Substitutions in a minibinder against a SocA-like Panacea domain protein

The target is an antitoxin SocA-like Panacea domain-containing protein from Brachyspira, with the sequence: MSFYIKLCYEILEIFIIEDKYKNAVHYIIDKCKNPYKLGSIKLNKILLFTDGILLRKTGKTLTEDTYIKRQFGPVPKNILKILNILKNDNAIAIREGEKNNDARLFFSLKEPNISNLSSIEIDALYTFTMHIYNNFKAKEISDISYQFKIWDFLNIGDEVDLYPYFISEEAEITKEDIDWALSV

The starting binder, 70 residues long, is: MKRELTPEEKKLYAEVGREIIAMGIALAKLLAQIIKEGPTPVNNRLAKNVFKSLAYLGRLAARLARKVNQ

A model of the two together, with the target as the first chain:
């Protein structure tokens, strides 16, 4: 395969991934019919848990974004870029909050395109969107992220590796593991 | 540089160590799965993620050690 053909495939994959990320964010906003119940904190948490479970199950996140430690938990580094793309496409509207916290309001203006999302990606998005949107206040969901075991070790602005947070319980040695080790 | 670790420093070392052990166990289970069932794109990606997480945790442990030894 020539260098130029390989480079073209890599560039195309970047656009495909960014398009999926954009469409997933639009889906979340569209499903949250009451904008006062979503906000920036919940949006970031929905993405965090969606990416985390997909990372655990498939080895890949949906967003392929970098997560950065912020005051209220890990935040996707490029979420503001994605929101601006959606705003400029007239897919969403954003009203800036009167407060400095989670005051932004997101309004879906168009039907989201989810045709490039796999069934496992859509299932994860739907599950965490509906669970977090309906069942938590922003503070409550922010407090859940402080349960990540090495959180206090990180500084604000540090990159957050999601993988340890989502696989720790699966790392327990079981009787089946011992039996397998003894059989080989 | 002899000093005693504070209770907070001991907790941070233990937390990083716990996660390193968890990644080691996860890797061992993935290798066992690959031996038993053969490699797949998914289990190869999961193994790659474990190596990346071990490197990340190693860098955090080194940062903690530098702070303690100052």

Two binder helices form the interface. Helix 1 runs from the target's Lys149 and Phe153 toward its Ile173 and Asp177. Helix 2 begins by the target's Thr58 and Gly59, crosses its Tyr163, Pro164 and Asp161, and ends at its Asp158 and Phe153. All structures and binding outcomes here come from computation, not experiment.

The first design changes Leu60 to Phe in helix 2, and predicted affinity is much lower. The leucine rests against the target's Phe153 and Leu154, whereas the variant cannot be placed reliably on the target. A rigid ring may be too bulky for this space. Leu60 stays.

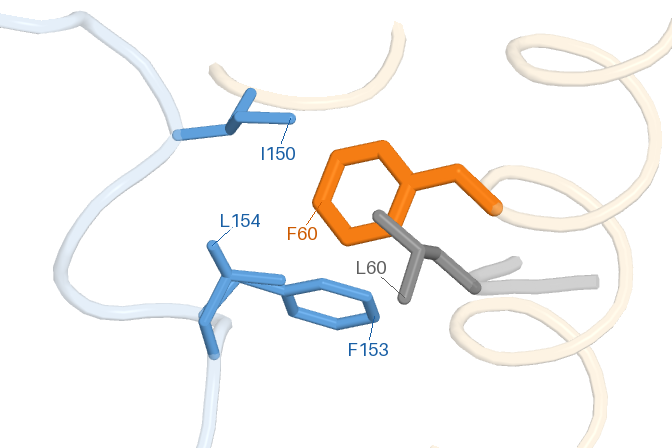
Leu60 to Phe, laid onto the earlier pose, with the old side chain gray, the new one orange, and target Ile150, Phe153 and Leu154 blue. Each close-up shows one of several predicted models, with close polar atoms joined by dashes; the text follows the consensus of the predictions, so the two can differ.

Changing Glu15 to Gln together with Val50 to Phe is predicted to diminish binding. Glu15 in helix 1 only grazes target Lys149 and Ile150, while Val50 in helix 2 sits against target Tyr163. The variant has no dependable pose. Losing a charge near the lysine or crowding the tyrosine could be responsible, and neither substitution is kept.

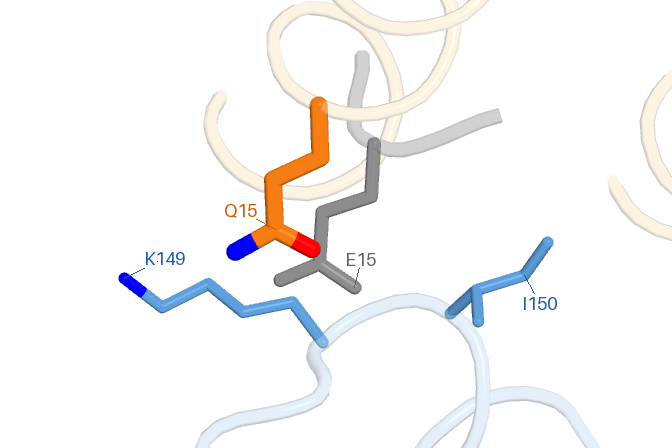
Glu15 to Gln beside target Lys149 and Ile150.

The next design pairs Leu12 to Phe with Ala22 to Ser, both in helix 1, and predicted affinity is much higher. Phe12 meets target Phe153 as the leucine did, now ring against ring. Ser22 lightly brushes target Lys149 as well as Ala171. Elsewhere, the backbone of binder Leu46 gains a hydrogen bond to target Tyr163, while binder Val16 and Met23 lose some packing. Aromatic pairing is a plausible cause, but the two substitutions are not separated. Both carry forward.

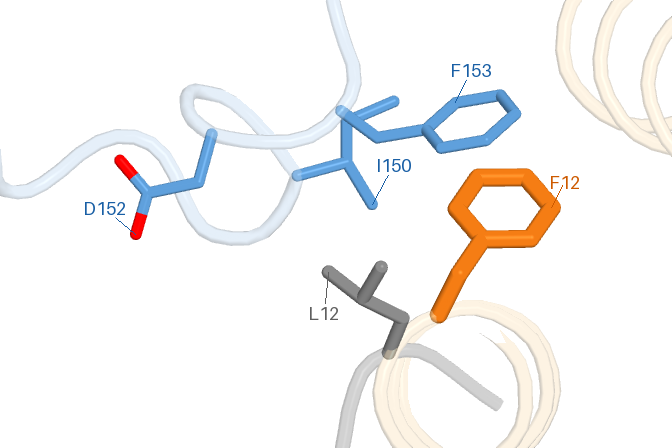
Leu12 to Phe with target Ile150, Asp152 and Phe153.

On that background, Arg18 to Glu is predicted to boost binding. Neither side chain at this helix 1 position touches the target consistently, so direct contacts do not explain the result. The binder shifts: its Phe12 reaches target Lys149 and Asp152, and its Tyr13 reaches target Phe153. Farther along, the helix gives up packing against target Ala171, Asp177 and Trp180. This becomes the best design so far.

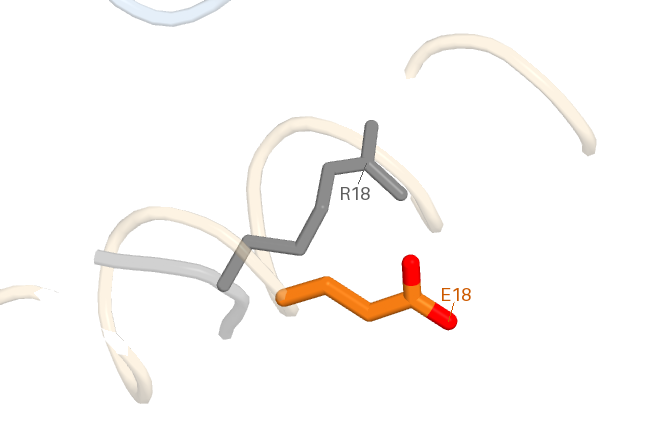
Arg18 to Glu, with no target residue near enough to draw.

With Leu64 to Val, late in helix 2, predicted affinity is about the same. Either side chain contacts target Phe153, suggesting that a smaller hydrophobic group suffices. Binder Leu46 gains contact with target Tyr163, and binder Tyr56 trades a hydrogen bond to the backbone of target Glu159 for packing against target Pro164. Leu64 is retained.

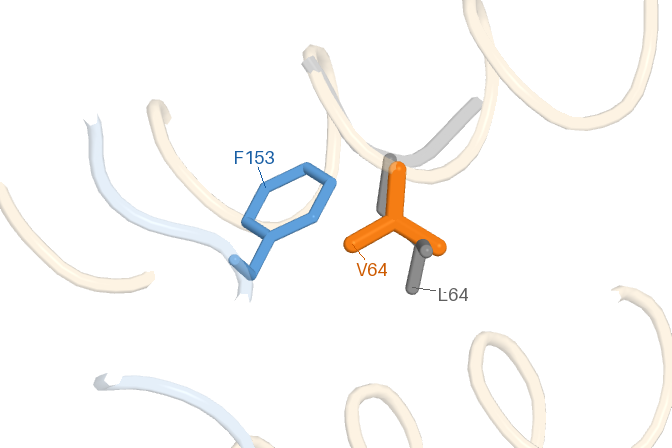
Leu64 to Val next to target Phe153.

Changing Leu46 to Phe, early in helix 2, is predicted to diminish binding sharply. The leucine makes only glancing contact with target Gly59 and Tyr163, and the variant yields no trustworthy pose. Light contact need not mean spare room, and a broad ring may not fit so near the target backbone. The substitution is dropped.

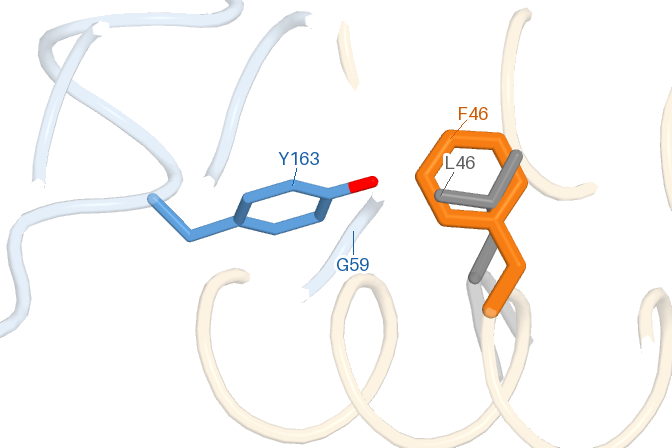
Leu46 to Phe, laid onto the earlier pose, with target Gly59 and Tyr163.

At the same position, Leu46 to Lys gives higher predicted affinity. The lysine still skims target Gly59 and Tyr163 and extends loosely to target Arg56, Lys57 and Thr58. A slender, flexible chain with a polar tip may suit this edge better than leucine or phenylalanine. The contacts leave the gain uncertain in origin, since the nearby target charges are also positive and binder Phe12 and Tyr56 lose interactions. Lys46 joins the best design so far.

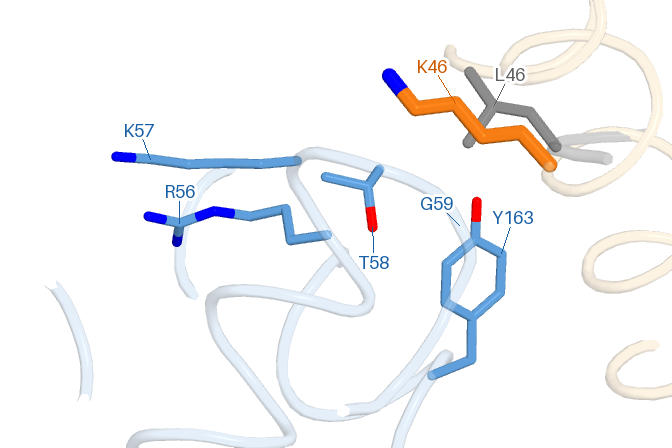
Leu46 to Lys with target Arg56, Lys57, Thr58, Gly59 and Tyr163.

One turn along, Asn49 to Phe is predicted to diminish binding. The asparagine hydrogen-bonds to the backbone of target Gly59 and lies against target Tyr163. Phenylalanine touches both and adds target Leu55, but cannot make that bond. The extra packing apparently fails to repay the loss of a polar partner for the loop backbone, and Asn49 stays.

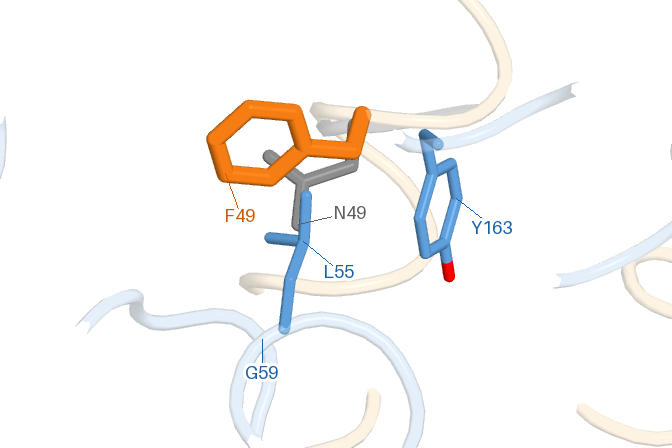
Asn49 to Phe among target Leu55, Gly59 and Tyr163.

Another design combines Val16 to Glu with Ala26 to Leu in helix 1, and predicted affinity is far lower. Glu16 keeps the valine's contacts with target Lys149 and Phe153 and adds a hydrogen bond to the backbone of target Ile150. Leu26 keeps the alanine's contacts with target Ser168 and Ile173 and adds Ala171. These gains do not explain the drop. Burying a charge beside an aromatic ring may be costly, or the leucine may crowd its site. Both are discarded.

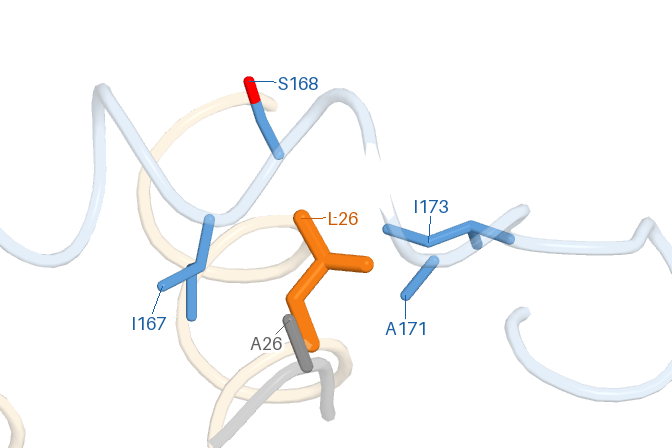
Ala26 to Leu with target Ile167, Ser168, Ala171 and Ile173.

Phe12 to Leu, made along with Lys52 to Glu, is predicted to diminish binding greatly. Leu12 still meets target Phe153 but no longer Asp152. In helix 2, Lys52 lies just within reach of target Asp161, while Glu52 has no lasting contact. The pose shifts, and binder Tyr13, Val16 and Glu19 lose packing. A smaller side chain at 12 and repulsion between acids at 52 are both possible causes, so the value of Phe12 alone remains unsettled. Phe12 and Lys52 stay.

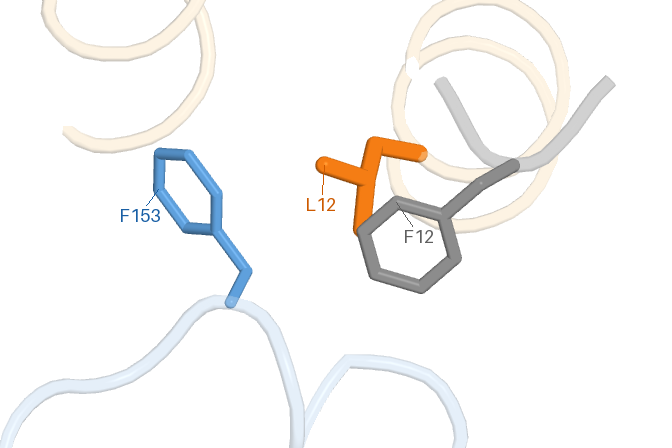
Phe12 to Leu at target Phe153, with the earlier binder laid onto the new pose.

Shortening Glu19 to Asp leaves predicted affinity essentially unchanged. From helix 1, both acids nestle against target Phe148, Lys149 and Ile150 and hydrogen-bond to the backbone of the latter two. The carboxylate seems able to reach these backbone groups at either length. Glu19 is kept.

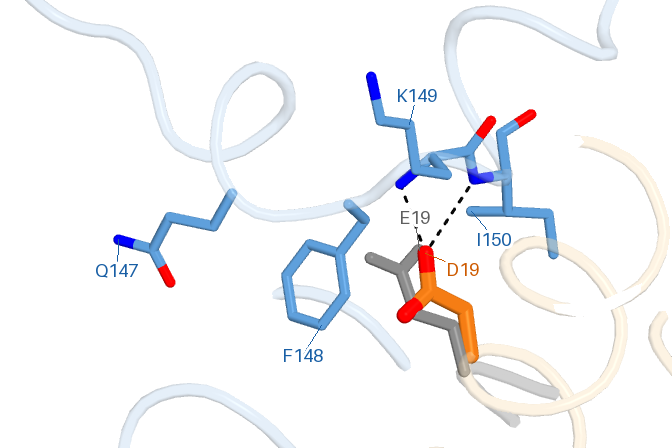
Glu19 to Asp with target Gln147, Phe148, Lys149 and Ile150.

Lys29 to Arg, later in helix 1, makes little difference to predicted binding. Each residue lies against target Ile173 and forms a salt bridge with target Asp177, so either long, positive side chain appears to serve. The best design so far retains Lys29.

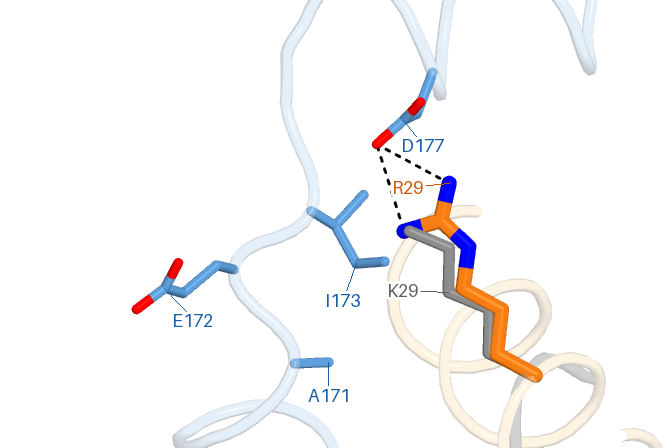
Lys29 to Arg with target Ala171, Glu172, Ile173 and Asp177.

For the neighbouring Leu30 to Thr, predicted affinity holds about level. The leucine presses on target Tyr163 and Ile167, which the shorter threonine scarcely reaches. New packing of binder Leu27 on target Ile167, and of binder Ser22 on target Ile173, may compensate. The substitution is not carried forward.

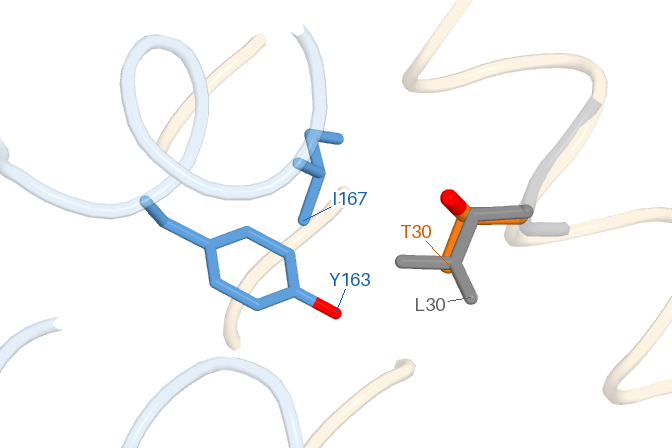
Leu30 to Thr beside target Tyr163 and Ile167.

In the middle of helix 2, Ser53 to Val gives lower predicted affinity. The serine hydrogen-bonds to target Asp161 and touches target Pro164. Valine keeps the proline contact and adds target Tyr163, but has no hydroxyl to offer the aspartate. As at binder position 49, the hydrogen bond seems worth more than added hydrophobic surface. Ser53 stays.

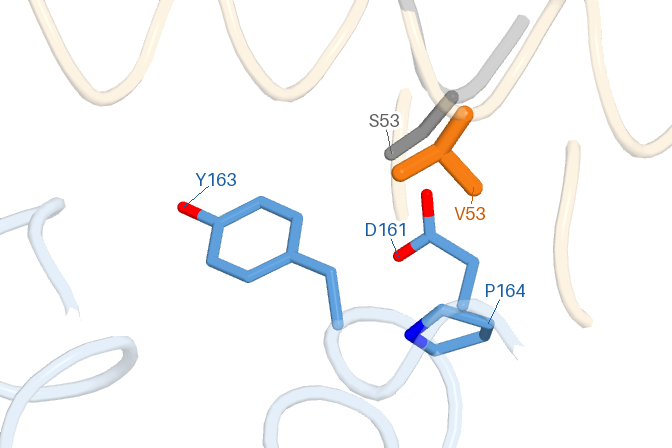
Ser53 to Val with target Asp161, Tyr163 and Pro164.

Changing Leu30 to Arg is predicted to diminish binding. Arginine keeps the contact with target Ile167 and forms a salt bridge with target Glu170, but loses target Tyr163. Because threonine is tolerated with little packing, the likelier cost is a large, charged group on a hydrophobic patch. Leu30 is retained.

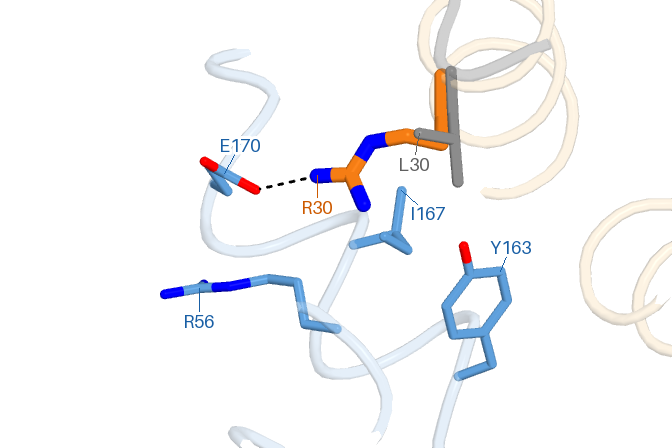
Leu30 to Arg with target Arg56, Tyr163, Ile167 and Glu170.

The best design overall carries Leu12 to Phe, Arg18 to Glu, Ala22 to Ser and Leu46 to Lys. Its interface is modelled with confidence, and its predicted affinity is much higher than that of the starting binder. Its sequence is: MKRELTPEEKKFYAEVGEEIISMGIALAKLLAQIIKEGPTPVNNRKAKNVFKSLAYLGRLAARLARKVNQ

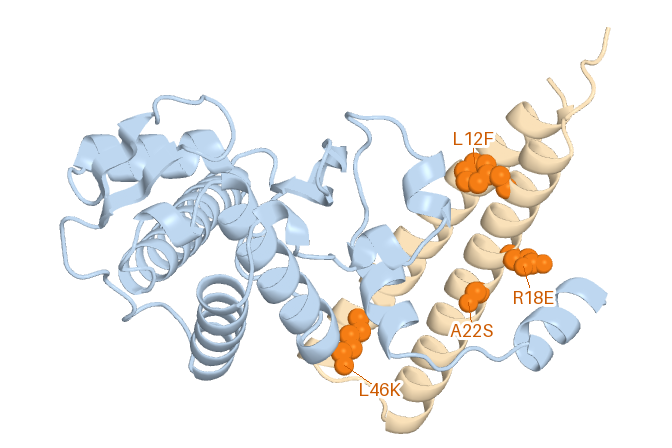
The final complex, with the target pale blue, the binder pale orange, and side chains that differ from the start as orange spheres.

For this target, the predictions favor a binder that surrounds target Phe153 with aromatic and aliphatic side chains, here Phe12, Tyr13, Val16 and either leucine or valine at 64. The benefit of Phe12 is seen only together with Ser22. Binder Met23, Ala26, Leu27 and Leu30 continue the hydrophobic face along helix 1.

The favored polar anchors on the binder are Glu or Asp at 19 for the backbone of target Lys149 and Ile150, Lys or Arg at 29 for target Asp177, Asn49 for the backbone of target Gly59, and Ser53 for target Asp161. Binder Arg45 and Arg63 also make polar contacts but are untested. At the margins, the predictions prefer Glu18 and Lys46.

They disfavor phenylalanine at binder positions 46 and 60, hydrophobic replacements for the hydrogen-bonding residues at 49 and 53, and arginine at 30. They also disfavor Gln15 with Phe50, Glu16 with Leu26, and Leu12 with Glu52, each judged only as a pair.